User: The target is the exodeoxyribonuclease 7 small subunit from Cytophagales.

Target sequence: MSPQNLTYRQAIEELETILRALETDAVDVDDLTARVQRSAELIRLCKQKLRSAETAIDQVFENLEEEDPEDA

Starting binder: MRRRRRSREVERLVSLIMRLLRLIMSYFSSSGAGGRGDESAISSLISPFYDLAEELEERSERRELRELLEEEED

Computed backbone of the complex, before any changes:
Amino acid sequence: MSPQNLTYRQAIEELETILRALETDAVDVDDLTARVQRSAELIRLCKQKLRSAETAIDQVFENLEEEDPEDA
Amino acid sequence: MRRRRRSREVERLVSLIMRLLRLIMSYFSSSGAGGRGDESAISSLISPFYDLAEELEERSERRELRELLEEEED
């Protein structure tokens, strides 16, 4: 199980490397399956990182807009 | 740093998903004409990308991916 500490860029680079290999080499079904599953994990990681960054940015703007929360 | 940057990264992910889907389809297409139980294997390979498309949550990316899959069923 790969560590989940990959950065967004590292995940993208690995993903592109996998795709490039699949495009140029003849690949067994088993190797295809493993590479596709790894690609899905990498894409999922990238989505999570983008989503977390977006949420954090939204919270920062929300705090700057309001001095006080709404009704408590 | 705002929507433009995030839109580019989402587009990059969608493009990578589309490349991967095309490779999977090409692999099974070039392997021969017959549906040799490949439907189940293809579904297992594609299912994670369907999940990923839903998680992107932006309807435009999800719709684009759905349209591509629908065109392939022609």

Advisor: Every structure and outcome here is predicted, and none rests on measured binding.

User: What is your verdict on the binder substitutions Arg6→Leu, Leu13→Ala and Phe49→Ala: a help, a hindrance, or neither?

Advisor: A predicted hindrance, so the starting design remains the baseline. Originally, binder Arg6 forms a salt bridge with target Glu54, Leu13 meets target Cys46, and Phe49 covers target Val36, Ala40 and Ile43. The variant cannot be placed reliably, but the alanines probably remove useful hydrophobic bulk.

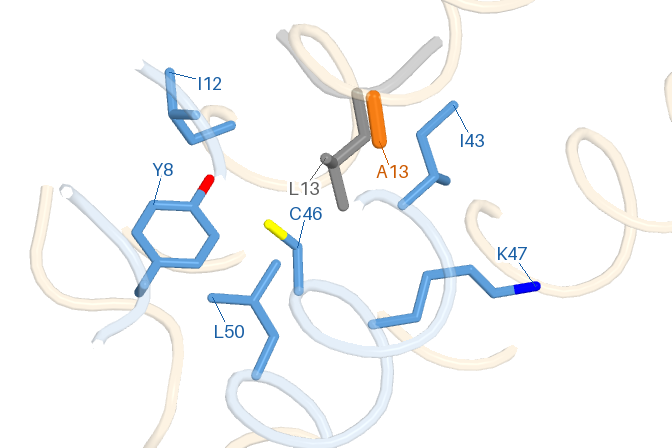
Leu13→Ala is overlaid on the earlier pose near target Cys46, with the old side chain gray, the new one orange and target residues blue. These views use one predicted model apiece and draw its polar contacts as dashes; a bond that most other predictions lack is treated as absent in the text.

User: Would Ile17→Val with Glu55→Arg be considered affinity-maturing?

Advisor: No, the pair erodes predicted affinity. In the baseline, binder Ile17 touches target Ile43, while Glu55 lies against target Lys47 and pairs with Arg51. No dependable arrangement emerges for the variant, though arginine beside those positive charges could be repelled.

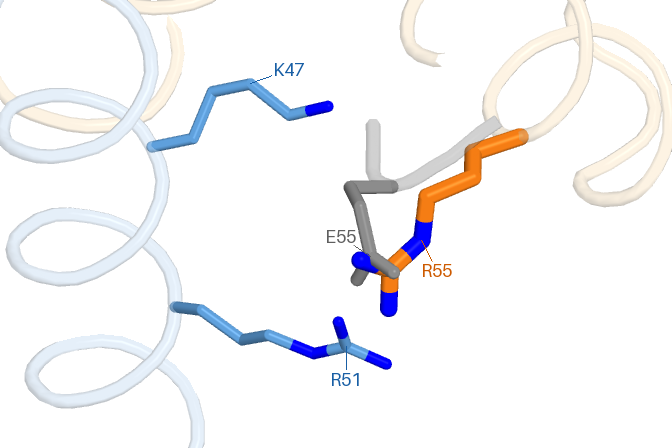
Glu55→Arg is overlaid on the earlier pose beside target Lys47 and Arg51.

User: Do Arg3→Tyr and Arg6→Leu make this a better binder?

Advisor: Yes, a far better one in the predictions, and it becomes the baseline. Binder Arg3 has no lasting partner, whereas Tyr3 rests against target Ile57 and hydrogen-bonds to Asp58. Binder Leu6 gives up the salt bridge but touches target Leu50 as well as Glu54. Either substitution may help by covering nonpolar surface.

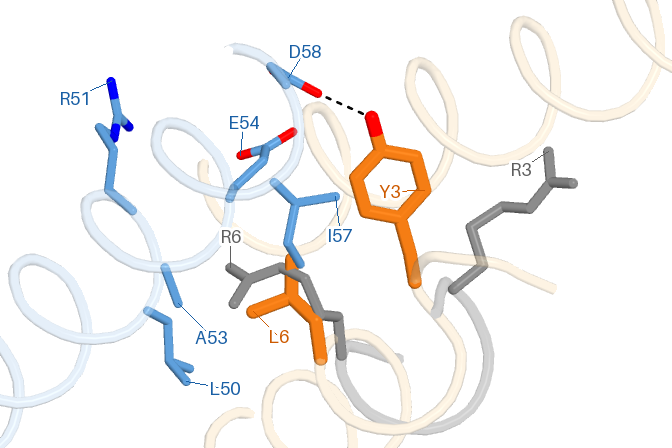
Arg3→Tyr and Arg6→Leu appear with target Leu50, Glu54, Ile57 and Asp58.

User: Does the design with Glu9→Ala and Ala41→Lys bind less or more avidly than the baseline?

Advisor: Far more avidly, as modelled, so both are carried forward. Binder Glu9 hydrogen-bonds to target Tyr8 and contacts Leu50, while Ala9 only grazes them. Binder position 41 has no steady partner before or after. Removing a charge from nonpolar surroundings may outweigh the lost bond, though that substitution is not isolated.

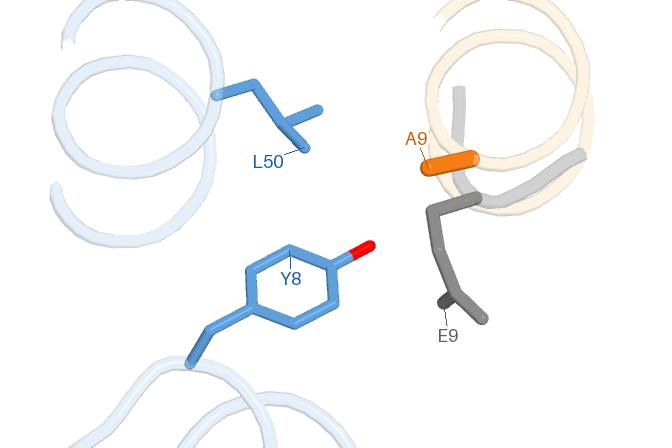
Glu9→Ala is shown beside target Tyr8 and Leu50.

User: Tell me whether Arg2→Pro, Leu23→Ile and Ile42→Leu leave binding better or worse.

Advisor: Far worse, by prediction. In the baseline, binder Arg2 touches target Phe61, Leu23 meets target Leu19 and Glu23, and Ile42 has no stable contact. The variant's placement is too uncertain to reveal a cause.

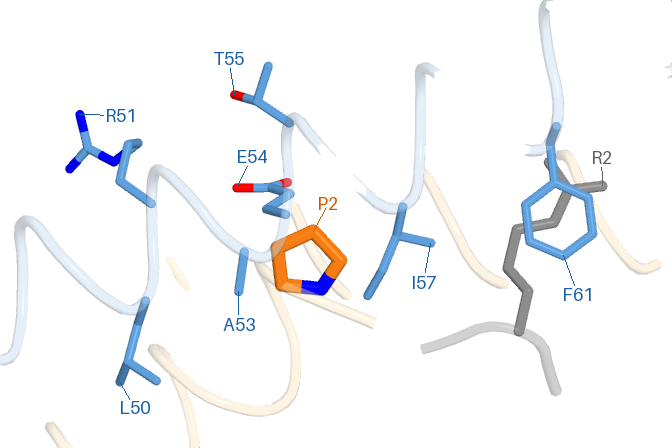
Arg2→Pro is overlaid on the earlier pose near target Ile57 and Phe61.

User: Are Leu23→Ile, Glu39→Val and Pro48→Glu a help, a hindrance, or neither?

Advisor: A predicted help, giving a new baseline. Binder Ile23 retains target Leu19 and Glu23 and adds Leu22, while binder position 39 stays unengaged. Unlike the proline, binder Glu48 reaches the target, forming a salt bridge with Arg44. Replacing proline may also steady the binder's second helix, but the credit cannot be divided.

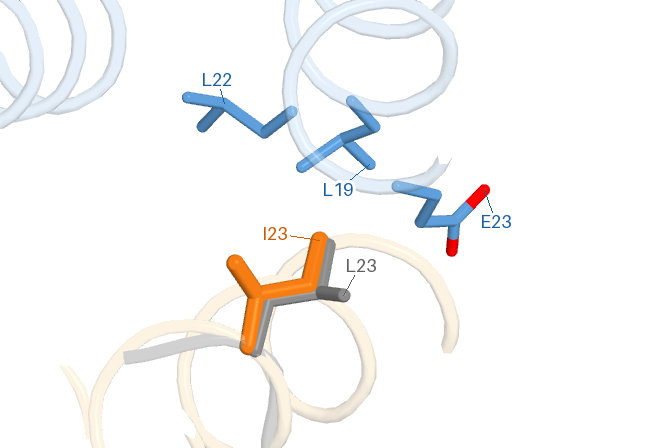
Leu23→Ile is shown with target Leu19, Leu22 and Glu23.

User: Would Val10→Tyr with Arg66→Lys mature affinity?

Advisor: No, computed affinity falls sharply. Binder Val10 only brushes target Leu50, whereas Tyr10 lies against it and hydrogen-bonds to target Glu54. Binder Lys66 loses arginine's faint contact with target Glu54 and Asp58. Elsewhere, binder Arg2 leaves target Phe61, so the bulky ring may disturb the surrounding fit.

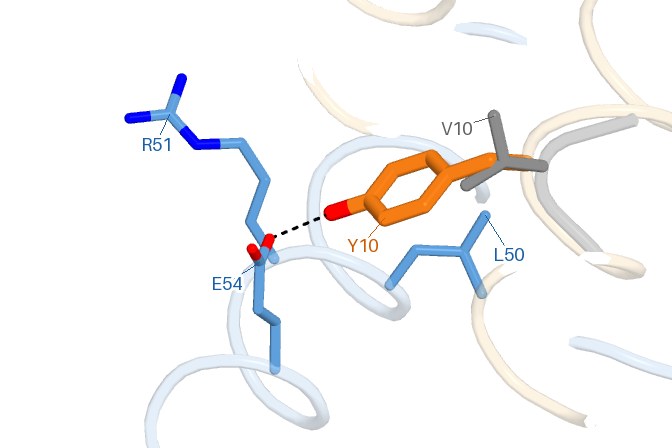
Val10→Tyr appears beside target Leu50, Arg51 and Glu54.

User: Do Arg19→Asn, Lys41→Glu and Leu52→Phe make a better binder?

Advisor: No, a much worse one is predicted. Binder Asn19 still touches target Leu19 but lacks arginine's salt bridge to Glu23. Binder positions 41 and 52 lose their baseline contacts with target Gln37 and Lys47, respectively. Any of these losses could matter.

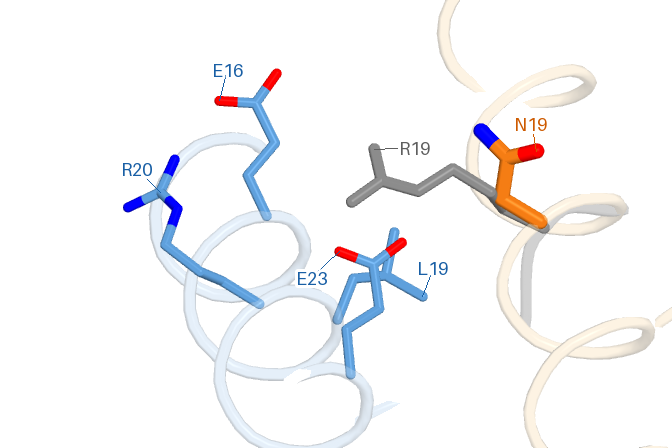
Arg19→Asn is shown near target Leu19 and Glu23.

User: Does the design with Val10→Tyr and Ile17→Thr bind less or more avidly?

Advisor: Much less avidly, in the predictions. Binder Tyr10 again reaches target Leu50 and Glu54, and Thr17 keeps isoleucine's contact with target Ile43, where a polar group probably fits less well. Binder Tyr27 also loses its hold on target Val29.

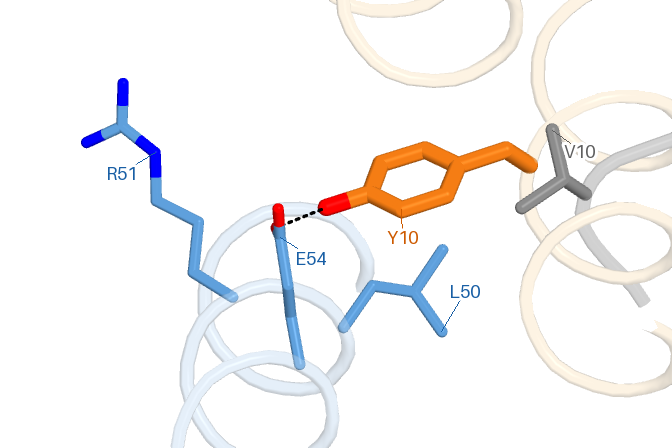
Val10→Tyr is drawn with target Leu50, Arg51 and Glu54.

User: Tell me whether Ile42→Glu and Glu55→Asp leave binding better or worse.

Advisor: Far worse, as computed. Binder Ile42 sits against target Leu32 and Thr33 in this baseline, and glutamate trades that for a hydrogen bond to Thr33. Binder Asp55 preserves the salt bridges to target Lys47 and Arg51, making lost hydrophobic contact the likelier cause.

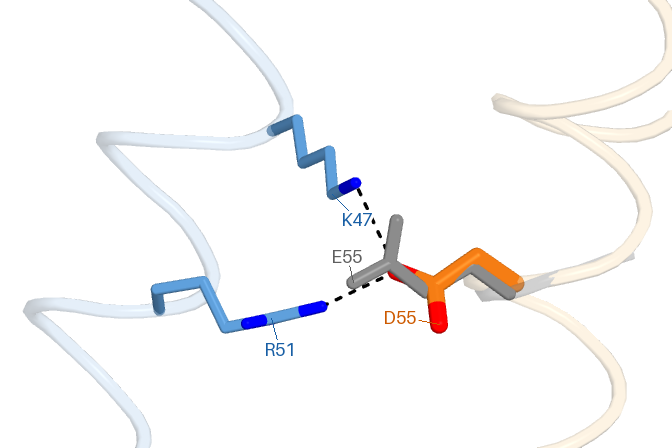
Glu55→Asp appears with target Lys47 and Arg51.

User: What is your verdict on Leu13→Tyr with Asp38→His: help, hindrance, or neither?

Advisor: A large predicted hindrance. In the baseline, binder Leu13 touches target Cys46, and Asp38 lies near the like charge of target Asp30. Tyrosine may be too large for leucine's place, but there is no trustworthy structure of the variant to support that.

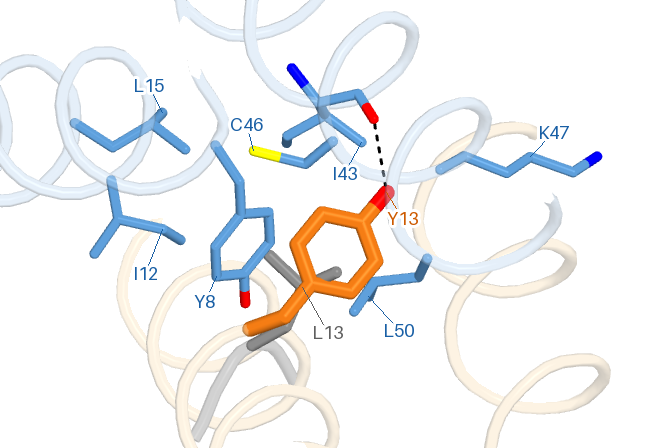
Leu13→Tyr is overlaid on the earlier pose near target Ile43, Cys46 and Leu50.

User: Would Val10→Tyr, Leu13→Ala and Ile42→Leu count as affinity-maturing?

Advisor: No, they greatly erode modelled affinity. Binder Tyr10 engages target Leu50 and Glu54, but Ala13 loses target Cys46 and only skims Tyr8. Binder residue 42 moves from target Leu32 and Thr33 to Val36. A hollow left by the alanine may contribute.

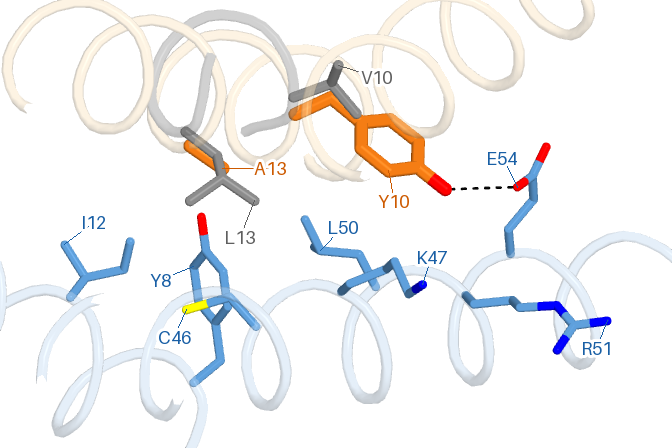
Leu13→Ala and Val10→Tyr are shown with target Tyr8, Cys46, Leu50 and Glu54.

User: Do Arg2→Pro, Arg59→Glu and Arg66→Lys make this a better binder?

Advisor: No, a far worse one, by prediction. Binder residue 2 shifts from target Phe61 to Ile57, and binder residue 66 loses its faint contacts. Binder Glu59 now pairs with target Arg51 but puts a like charge beside target Glu54, arginine's former partner. That repulsion could be costly.

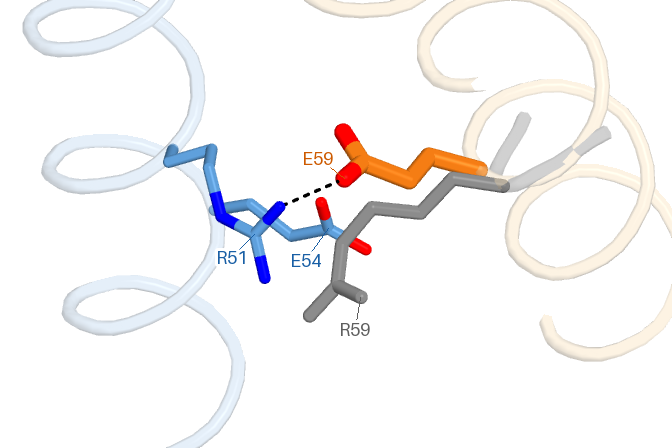
Arg59→Glu appears beside target Arg51 and Glu54.

User: Does the design with Val10→Tyr, Leu13→Ala and Asp38→Ser bind less or more avidly?

Advisor: Far less avidly, as modelled. Binder Tyr10 leans on target Leu50, while Ala13 loses target Cys46. Binder Ser38 removes the like charge near target Asp30, but any relief seems too small to offset the accompanying changes.

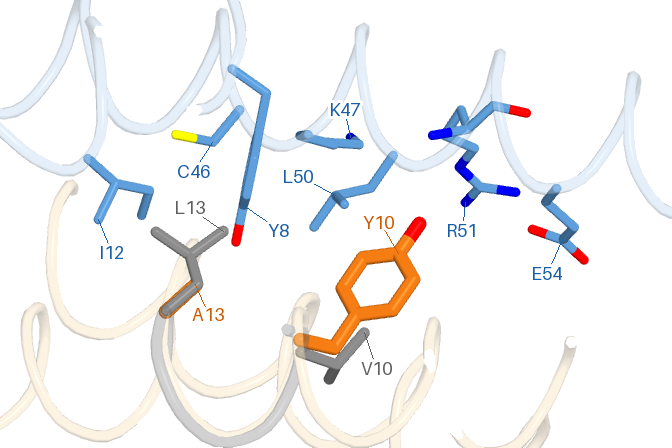
Leu13→Ala and Val10→Tyr are drawn near target Cys46 and Leu50.

User: Tell me whether Ile24→Leu and Arg59→Tyr leave binding better or worse.

Advisor: Much worse, according to the predictions. Binder residue 24 meets target Val36 either way, while Tyr59 replaces the salt bridge to target Glu54 with a hydrogen bond. Binder Leu6 also slips off target Leu50. Both lost charge and altered fit are plausible causes.

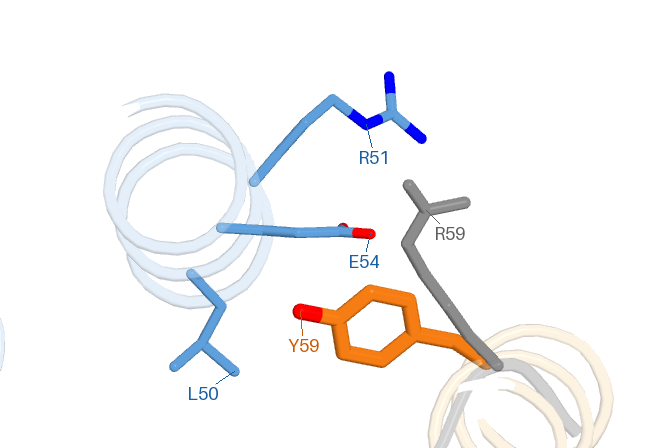
Arg59→Tyr is shown with target Leu50, Arg51 and Glu54.

User: Are Ile42→Leu and Phe49→Ala a help, a hindrance, or neither?

Advisor: A major hindrance to predicted binding. Binder Ala49 abandons target Val36, Ala40 and Ile43, and residue 42 exchanges target Leu32 and Thr33 for a glancing contact with Ile43. The binder shifts on the target, perhaps because the phenylalanine ring is an anchor.

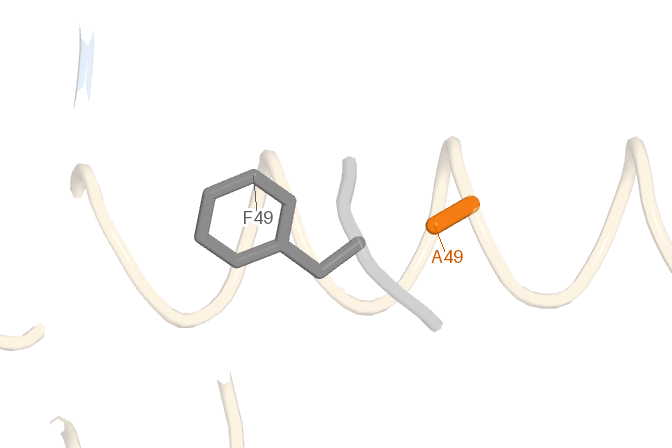
Phe49→Ala is shown with the old binder overlaid on the new pose and no target residue close enough to draw.

User: Would Arg12→Ile, Ser30→Lys and Asp38→Ser mature affinity?

Advisor: No, they lower expected affinity. Binder Ile12 loses arginine's salt bridge to target Glu16, a plausible cause. Binder position 30 remains unengaged, and Ser38 lightly touches target Thr33 instead of placing a charge near Asp30.

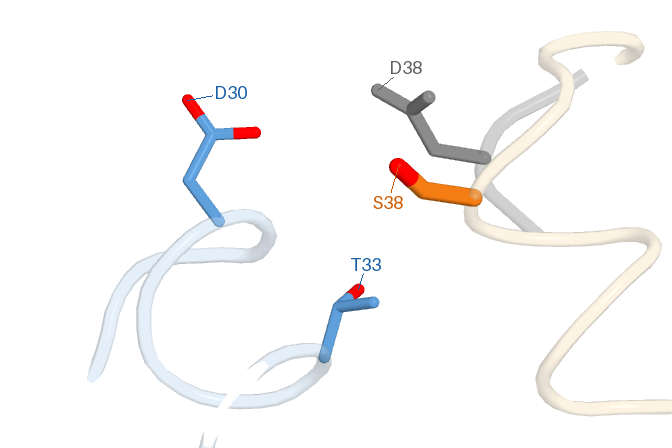
Asp38→Ser appears near target Asp30 and Thr33.

User: Do Arg12→Asn, Tyr27→Trp and Arg63→Pro make a better binder?

Advisor: No, a far worse one is predicted. Binder positions 12 and 63 lose their salt bridges to target Glu16 and Glu54, respectively. Binder Trp27 still covers target Val29 and Leu32 but lacks tyrosine's hydrogen bond to the Val29 backbone. Proline may also disrupt the second helix.

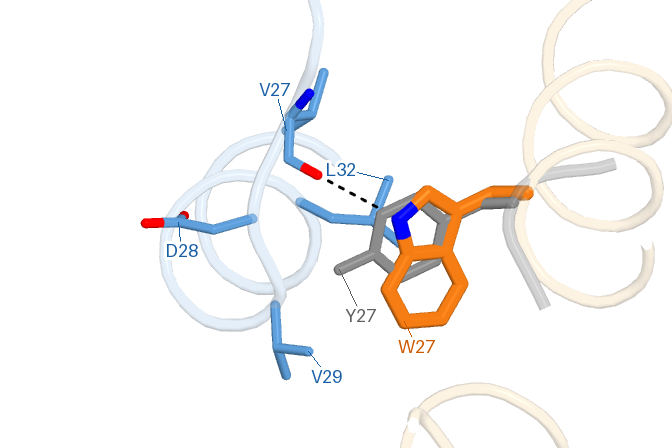
Tyr27→Trp is shown with target Val27, Val29 and Leu32.

User: Which design is best overall, and what does this target want?

Advisor: The predictions favor the design combining Arg3→Tyr, Arg6→Leu, Glu9→Ala, Leu23→Ile, Glu39→Val, Ala41→Lys and Pro48→Glu, which fares far better than the start.

Final binder: MRYRRLSRAVERLVSLIMRLLRIIMSYFSSSGAGGRGDVSKISSLISEFYDLAEELEERSERRELRELLEEEED

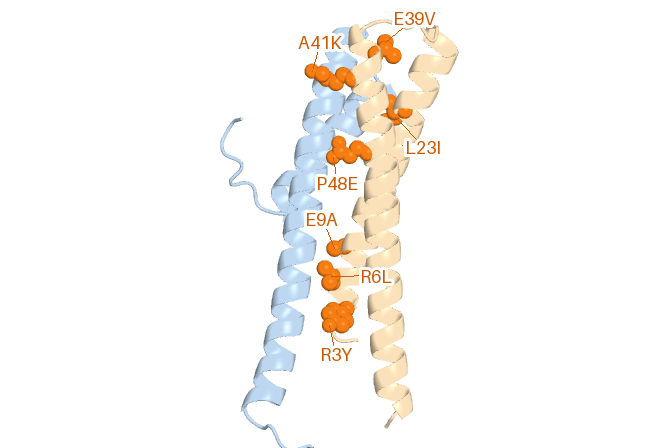
The final complex shows the target in pale blue and the binder in pale orange, with side chains that differ from the start as orange spheres.

The favored interface has a hydrophobic middle. Binder Leu13, Leu16, Ile17, Leu20, Ile23 and Ile24 cover a surface including target Leu19, Val36, Ile43 and Cys46, with binder Ile42, Leu45 and Phe49 alongside. At one end, binder Tyr27 hydrogen-bonds to the backbone of a target loop. At the other, the predictions favor aromatic Tyr3, aliphatic Leu6 and small Ala9 on the binder.

Around the edges, they favor complementary charges: binder Arg12 and Arg19 for target Glu16 and Glu23, binder Glu48 and Glu55 for target Arg44, Lys47 and Arg51, and binder Arg59 and Arg63 for target Glu54.

They disfavor designs that shrink binder Leu13 or Phe49, put tyrosine at position 10 or 13, replace Ile17 or Ile42, or remove those paired arginines. Because the substitutions come in groups, each preference remains an inference.